# Reading a minibinder interface on a Geobacteraceae thioesterase

The binder covers the target's C-terminal stretch, a short strand followed by a long loop, along with part of a nearby helix. The target is a 4-hydroxybenzoyl-CoA thioesterase family protein from Geobacteraceae, and the binder has 82 residues.

Target sequence: MEQFRYYLRVRYYECDAQKVVYNANYANYAGLATTEFLRTLAGWDLLQGDLDFMLVSQNVQWRSPARFDEVLEISVAVKEVGNSSLTIVTDFRSAGKDAVIASAETVRVLVDAKTLQKVEIPPELRRAFEKGAPGVVMDHAGYLQLDDFVFS

Starting binder: SDEVKLSASLRHKGRTLTADAYVSPDGVVRVEYGDVSVEFRMSLPLKDDPDPTRVIAADGSKVAVRYDGDELKVAASLANLQ

Folding the sequences together gives this model.
Amino acid sequence: MEQFRYYLRVRYYECDAQKVVYNANYANYAGLATTEFLRTLAGWDLLQGDLDFMLVSQNVQWRSPARFDEVLEISVAVKEVGNSSLTIVTDFRSAGKDAVIASAETVRVLVDAKTLQKVEIPPELRRAFEKGAPGVVMDHAGYLQLDDFVFS
Amino acid sequence: SDEVKLSASLRHKGRTLTADAYVSPDGVVRVEYGDVSVEFRMSLPLKDDPDPTRVIAADGSKVAVRYDGDELKVAASLANLQ
């Protein structure tokens, strides 16, 4: 079963004058994809209340450009679950293509949402991160064709 | 308590059935038909978005959600339906 996948369409204002995605927006895309991944997990409600993640480091590698109106396929995988930390890899592809055009590795630390003090990852969240979301897809780009569906 | 109940269009074995959908403002969409219930979590579409938001759940169930004017519309297929 494939890793969690997120589809987004590159918008005009995310690009430079040559209609190529401005490199800094890959960090934003990684954040969007990661949020949708976390939303699908058991324990999401804990992250909406008493607990929050703080970003502590991010490494982005850019290999090939993406362009305006292109659909990006972003896979999200948990690389490591530490005592309080979560390391996530996001790989970017042009939708339907195998080549990785960019990749981000992001480390987050779980904190108490009010005090911002580091806390241990609760067992429910740890189990959810270790399981991931294999086979789950979120499509914000109109990429998936569900042609036999009728909206009434 | 914040859920909106809708009739959802459900595709099953080439037929279109009517199912219940329950949509929360925070993007939890639950589709129910008979004894089968599947929950999908998403960022809900914007009212002016021309494309549906589509989700495939871990069990292979699928949902598409969009606005038609001010009305939220839901279409689904449920993997474990007989």
């Amino acid at each position: 079963m494939e890793q969690f996948r997120y589809y987004l369409r590159v918008r005009y204002y995310e690009c430079d004058a040559q209609k190529v995605v401005y490199n800094a927006n890959y960090a934003n895309y990684a954040g969007l994809a990661t949020t949708e991944f976390l939303r699908t997990l058991a324990g999401w409600d804990l992250l909406q209340g008493d607990l929050d993640f703080m970003l502590v480091s991010q490494n982005v590698q850019w290999r090939s450009p993406a362009r305006f109106d292109e659909v990006l396929e972003i896979s999200v995988a948990v690389k490591e679950v530490g005592n309080s930390s979560l390391t996530i890899v996001t790989d970017f592809r042009s939708a339907g293509k195998d080549a990785v055009i960019a990749s981000a590795e992001t480390v987050r630390v779980l904190v108490d949402a009010k005090t911002l003090q580091k806390v241990e990852i609760p067992p429910e969240l740890r189990r959810a991160f270790e399981k991931g979301a294999p086979g789950v897809v979120m499509d914000h780009a109109g990429y998936l064709q569900l042609d036999d569906f009728v909206f009434s | 308590s914040d859920e909106v109940k809708l009739s959802a269009s459900l595709r099953h074995k080439g037929r279109t059935l009517t199912a219940d959908a329950y949509v929360s403002p925070d993007g939890v969409v639950r589709v129910e038909y008979g004894d089968v219930s599947v929950e999908f979590r998403m960022s809900l579409p914007l009212k002016d978005d021309p494309d549906p938001t589509r989700v495939i759940a871990a069990d292979g169930s699928k949902v598409a959600v969009r606005y038609d004017g001010d009305e939220l519309k839901v279409a689904a297929s449920l993997a474990n339906l007989q």

All structures and binding outcomes here come from computation rather than measurement. Substitutions are always in the binder. Each mutant is built on and compared with the reference, meaning the best design so far.

## 1. M42R + A75G

Binder Met42 rests on target Met138, and binder Ala75 on target Phe149 and Phe151. The pair is predicted to impair binding severely, and no reliable pose emerges. A charge at a hydrophobic contact could be responsible, as could a flexible glycine in a strand.

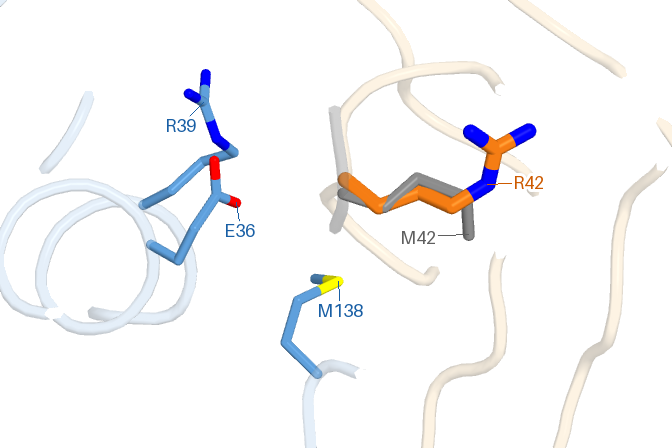
M42R near target Glu36, Arg39 and Met138, with the old side chain gray, the new one orange and target residues blue. These views use one predicted model apiece and draw its polar contacts as dashes; a bond that most other predictions lack is treated as absent in the text.

## 2. P52M + A76D

Binder Pro52 lies against target Phe151, while Ala76 grazes target Phe149. This mutant is a far poorer predicted binder, with no dependable placement. Losing proline's rigidity or adding a charge near the aromatic rings might explain it.

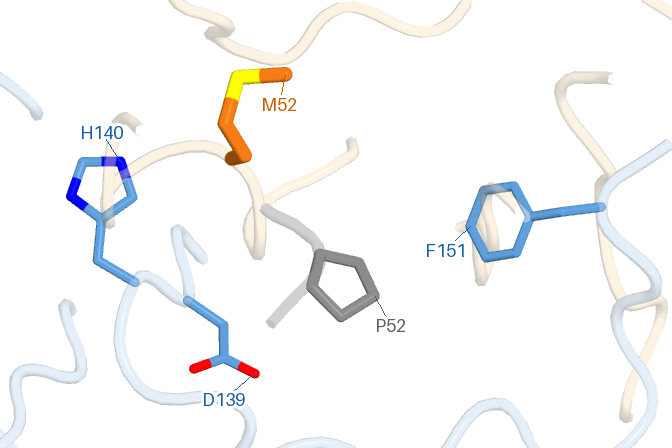
P52M laid onto the reference pose, with target Asp139, His140 and Phe151.

## 3. M42F

Here the binder methionine that contacts target Met138 changes alone. The substitution is predicted to improve binding and enters the reference. Phe42 keeps the contact, and neighboring Ser43 gains a backbone hydrogen bond to target Glu36, although two packing contacts elsewhere disappear. An aromatic ring probably suits the target's methionine well.

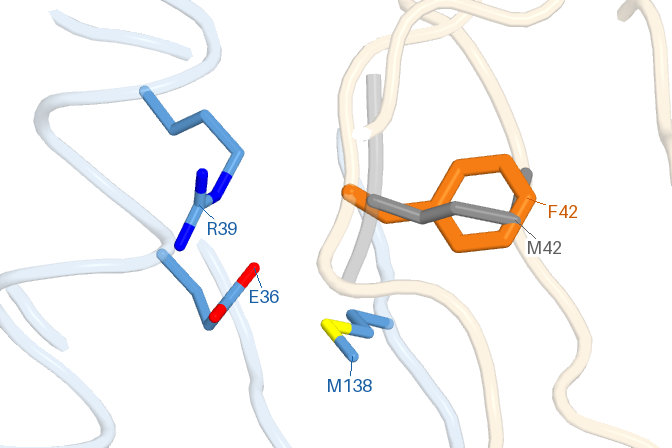
M42F with target Glu36, Arg39 and Met138.

## 4. A58I + K62M

Binder Ala58 brushes target Pro134 and Val136, and Lys62 leans on target Phe149. The combination is predicted to be deleterious. Ile58 reaches Val136 and Met62 still meets Phe149, but the backbone bonds from binder Ser43 to target Glu36 and binder Arg54 to target Asp139 vanish. Those losses may outweigh the added packing.

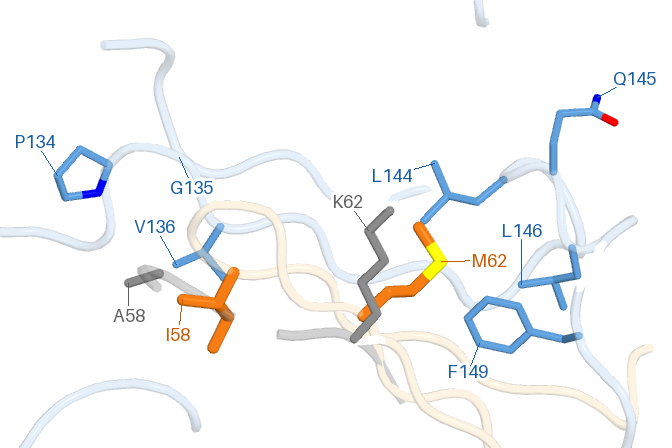
A58I + K62M with target Pro134, Val136, Leu146 and Phe149.

## 5. K73M

Binder Lys73 sits against target Phe151. Methionine is predicted to be neutral, so the reference stays. Met73 touches target Phe151 and Ser152, while the pose shifts and loses contacts to target Met138 and Glu36. A positive charge seems dispensable here.

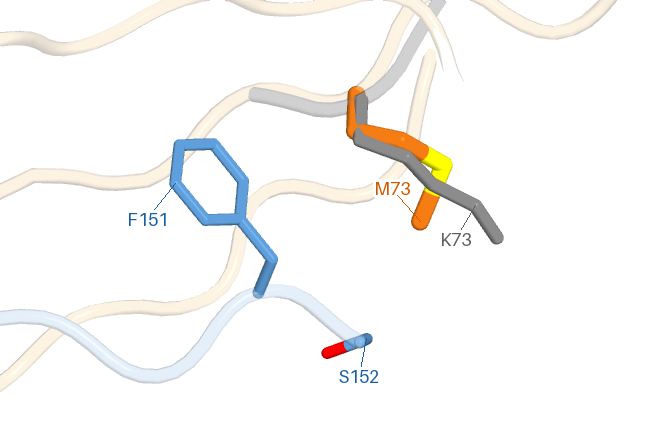
K73M with target Phe151 and Ser152.

## 6. V55Y

Binder Val55 only skims target Val137 and Met138. Tyrosine makes little difference to predicted binding and is not kept. It hydrogen-bonds to target Thr40 and covers target Val136 and Met138, so there is apparently room for a ring, but no clear reward.

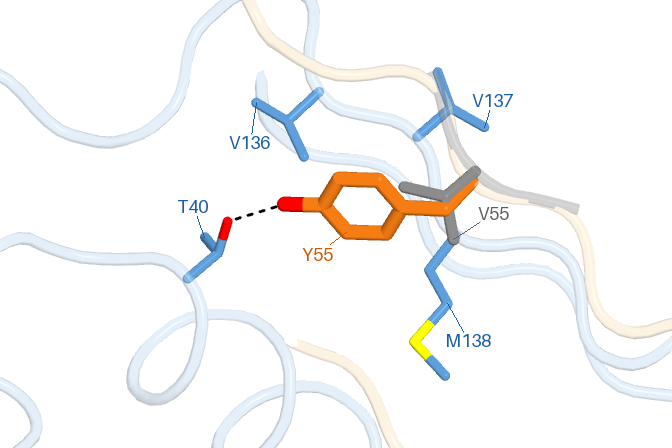
V55Y with target Thr40, Val136, Val137 and Met138.

## 7. I56W + V63M

Binder Ile56 pairs backbones with target Val137 and packs against it, while Val63 lightly touches target Phe149. Together the substitutions are predicted to impair binding greatly. Trp56 loses the pairing, Met63 makes no lasting contact, and in the shifted pose binder Ser43 releases target Glu36 and Arg39. Tryptophan may be too bulky, though it is not tested alone.

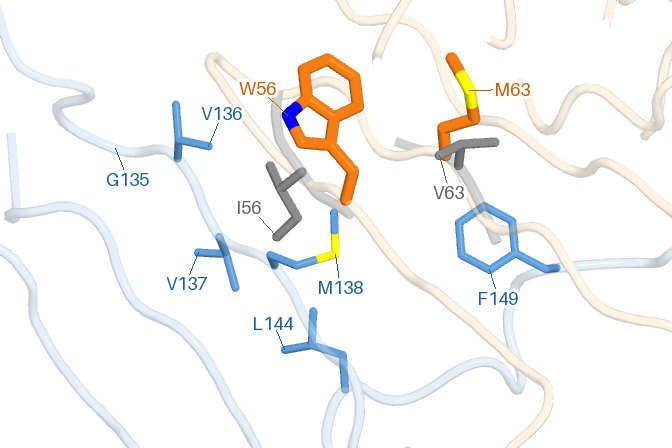
I56W + V63M with target Val136, Val137, Met138 and Phe149.

## 8. V65L

Binder Val65 has only marginal contact with target Phe151. The leucine mutant is a poorer predicted binder. Leu65 is just as peripheral, and the contacts don't explain the decline. Valine's stronger preference for strands is one possibility.

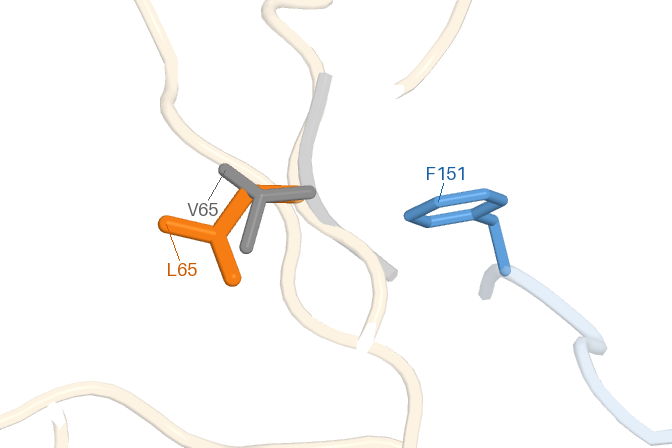
V65L with target Phe151.

## 9. R11Y + R41F

Binder Arg11 lies along target Asp148, and binder Arg41 along target Arg39. The double substitution is predicted to impair binding. Tyr11 adds target Phe149 and a hydrogen bond to the Val150 backbone, and Phe41 stays on Arg39. However, binder Ser9 loses its own bond to Val150, and Arg54 its salt bridge to target Asp139. The rings may displace as much as they contribute.

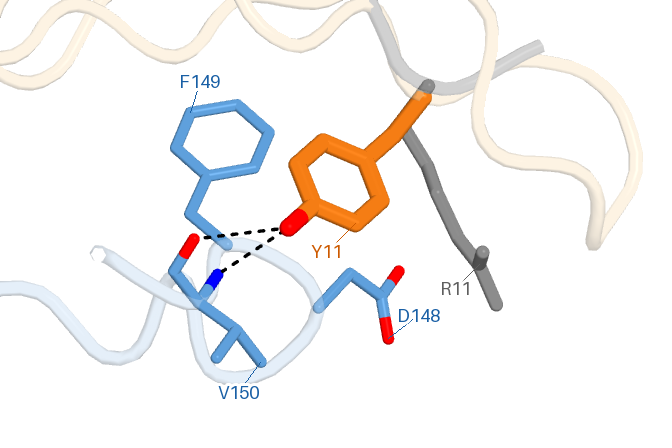
R11Y with target Asp148, Phe149 and Val150.

## 10. V55I + I56L

Binder Val55 is at the fringe of target Val137 and Met138, while Ile56 pairs with the Val137 backbone. This mutant is a poorer predicted binder. Ile55 takes over the backbone bond to target Asp139 from binder Arg54, and Leu56 packs on Met138 instead of Val137. Even these conservative changes seem to slip the strand out of register.

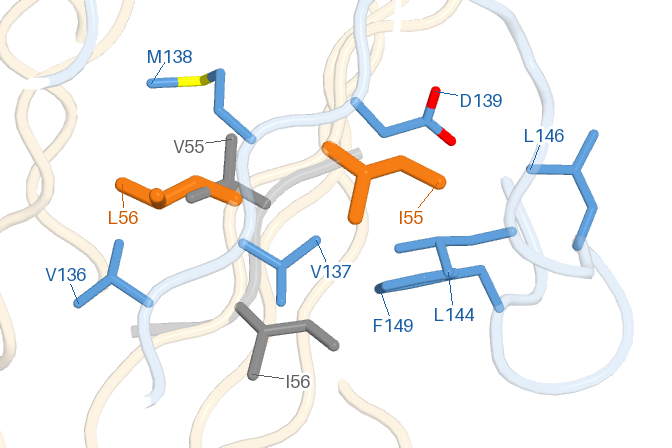
V55I + I56L with target Val137, Met138, Asp139, Leu144 and Phe149.

## 11. V65E + R66Q

Binder Val65 grazes target Phe151, and Arg66 rests against it. The pair is predicted to be strongly deleterious, and the complex cannot be modelled with confidence. Since leucine also fares badly at 65, glutamate may be disturbing the binder's own sheet, but Gln66 cannot be excluded.

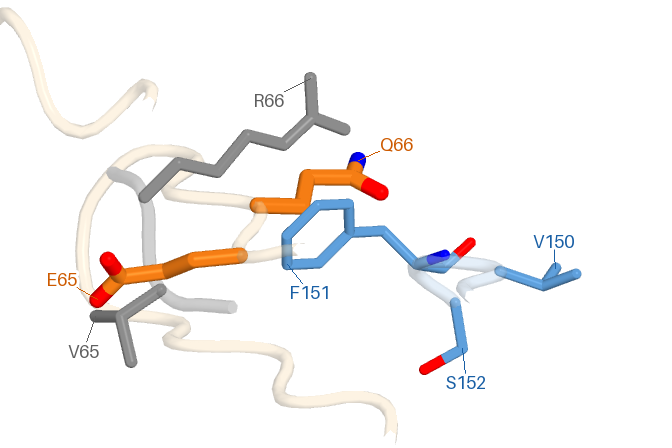
V65E + R66Q laid onto the reference pose, with target Val150, Phe151 and Ser152.

## 12. R54H + R66S

Binder Arg54 makes a backbone bond and a salt bridge with target Asp139 and touches target Leu146. Binder Arg66 contacts target Phe151. The mutant is predicted to be neutral and is set aside. His54 keeps the backbone bond, hydrogen-bonds to Asp139 and spreads over target Gly142, Leu144 and Leu146, while Ser66 scarcely reaches Phe151. Neither arginine looks essential, although new salt bridges from binder Asp49 and Asp51 may compensate.

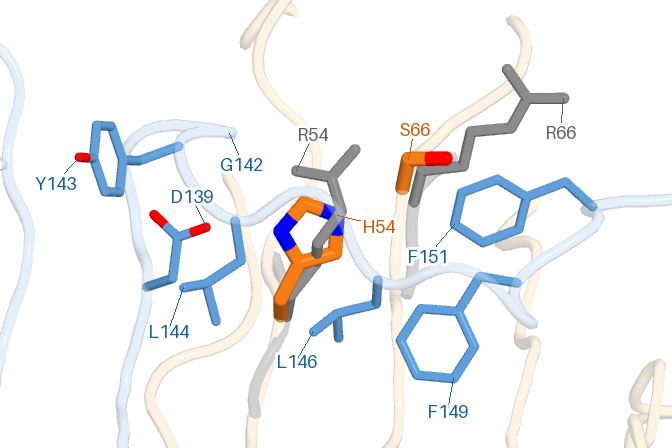
R54H + R66S with target Asp139, Gly142, Leu144, Leu146 and Phe151.

## 13. R66K + A75Q

Binder Arg66 and Ala75 both meet target Phe151, and Ala75 also meets Phe149. Predicted binding is essentially unchanged, as is the reference. Both new residues preserve those contacts. Gln75 bonds to the target Val150 backbone as binder Ser9 lets go of it, which looks like an even trade.

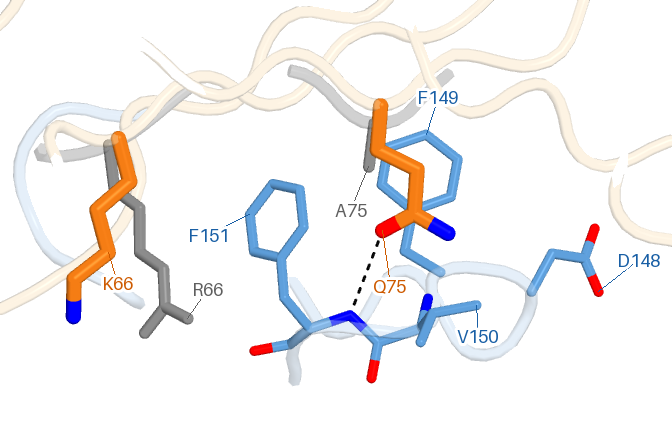
R66K + A75Q with target Phe149, Val150 and Phe151.

## 14. D51H + A57G

Binder Asp51 touches target Gly142, and Ala57 brushes target Gly135 and Val136. The pair is predicted to be beneficial, and both substitutions carry forward. His51 covers target Ala141 as well as Gly142, whereas Gly57 remains peripheral. A flat ring may fit these small residues better than a carboxylate, though the two effects are not separated.

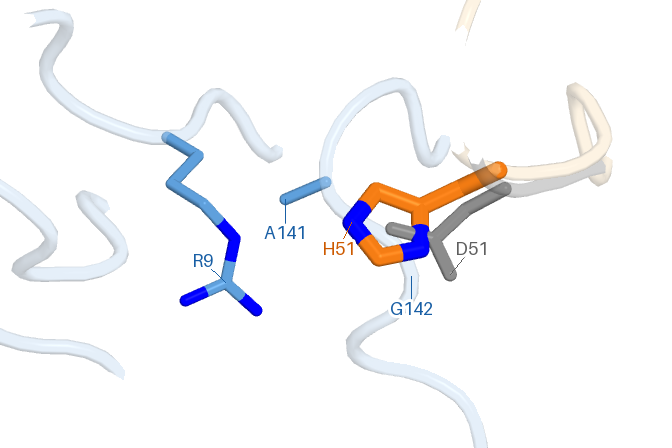
D51H with target Arg9, Ala141 and Gly142.

## 15. S9H

Binder Ser9 hydrogen-bonds to the target Val150 backbone and touches Phe151. Histidine is predicted to be neutral and is not adopted. It keeps the bond and packs on Val150 instead, suggesting that either polar side chain can do this job.

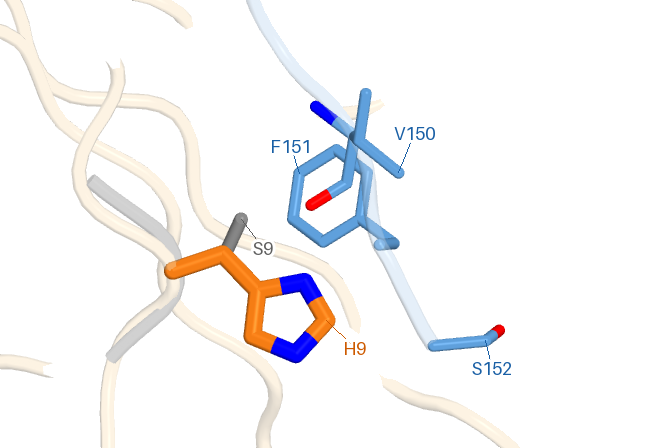
S9H with target Val150, Phe151 and Ser152.

## 16. R41E + V55S

Binder Arg41 now contacts target Arg39 and forms a salt bridge with target Asp45. Binder Val55 skims target Val137 and Met138. The result is a much poorer predicted binder with no credible pose. Glutamate could repel Asp45, and serine could weaken the pairing strand.

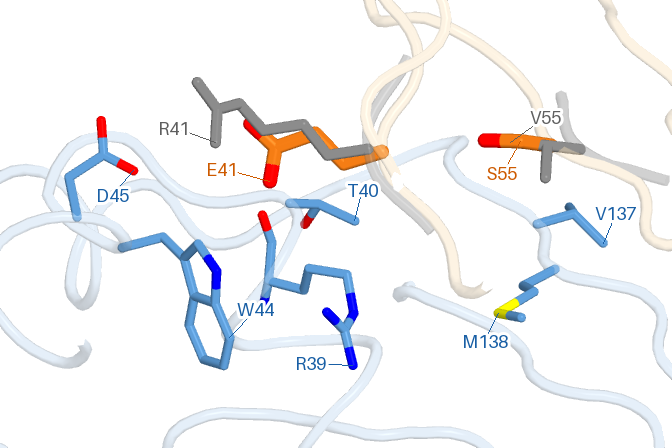
R41E + V55S laid onto the reference pose, with target Arg39, Asp45, Val137 and Met138.

## 17. T53V + R54Y

Binder Thr53 sits on target His140, while Arg54 pairs with the target Asp139 backbone and touches Leu144. These substitutions are predicted to improve binding, and the mutant becomes the reference. Val53 stays on His140. Tyr54 keeps the pairing and lies across target Asp139, Gly142, Gln145 and Leu146. Broader coverage of this loop is a plausible reason, but valine's strand preference may also help.

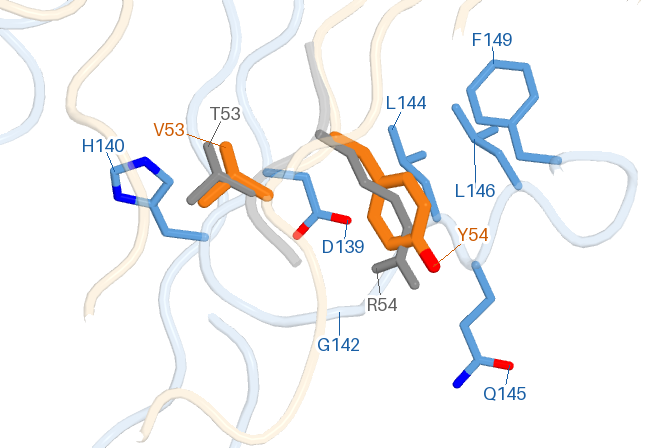
T53V + R54Y with target Asp139, His140, Gly142, Gln145 and Leu146.

## 18. K73R

Binder Lys73 now contacts target Phe151 and Ser152 and hydrogen-bonds to the Ser152 backbone. Arginine is predicted to be neutral, so lysine stays. Arg73 retains only the Phe151 contact. As with methionine, a long side chain beside that ring appears sufficient.

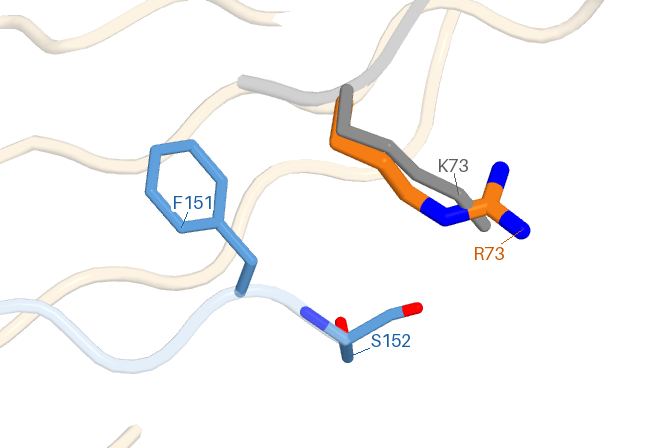
K73R with target Phe151 and Ser152.

## What this target wants

The best design is mutant 17, which carries M42F, D51H, T53V, R54Y and A57G. It is a far better predicted binder than the start, and its interface is modelled with confidence.

Final binder: SDEVKLSASLRHKGRTLTADAYVSPDGVVRVEYGDVSVEFRFSLPLKDDPHPVYVIGADGSKVAVRYDGDELKVAASLANLQ

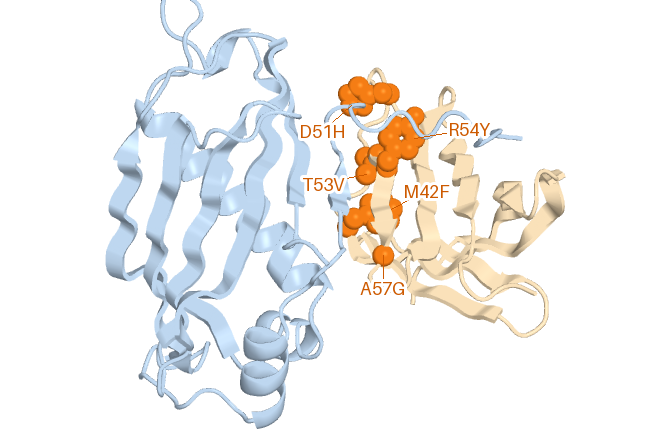
The final complex, with the target pale blue, the binder pale orange and side chains that differ from the start as orange spheres.

The predictions favor a binder strand held in register, with positions 54 and 56 pairing with the backbones of target Asp139 and Val137. Around it they favor Phe42 on target Met138, the only gain traced to a single substitution, and the rings of His51 and Tyr54 over the target loop, each introduced with a partner substitution.

Target Phe149 and Phe151 form a second anchor, covered by binder Pro52, Lys62, Ala64, Arg66, Lys73 and Ala75. Nonpolar surface seems to suit them, including the stems of long polar side chains. Hydrogen bonds secure the edges, from binder Ser43 to target Glu36 and Arg39, and from binder Ser9 and Arg11 to the backbone of the target's tail.

The predictions argue against replacing Val65 or Ile56, and against placing new charges at 42 or 76 or an acid at 41, although most of that evidence comes from double mutants. Extra contacts alone are not enough, especially when they cost the backbone pairing.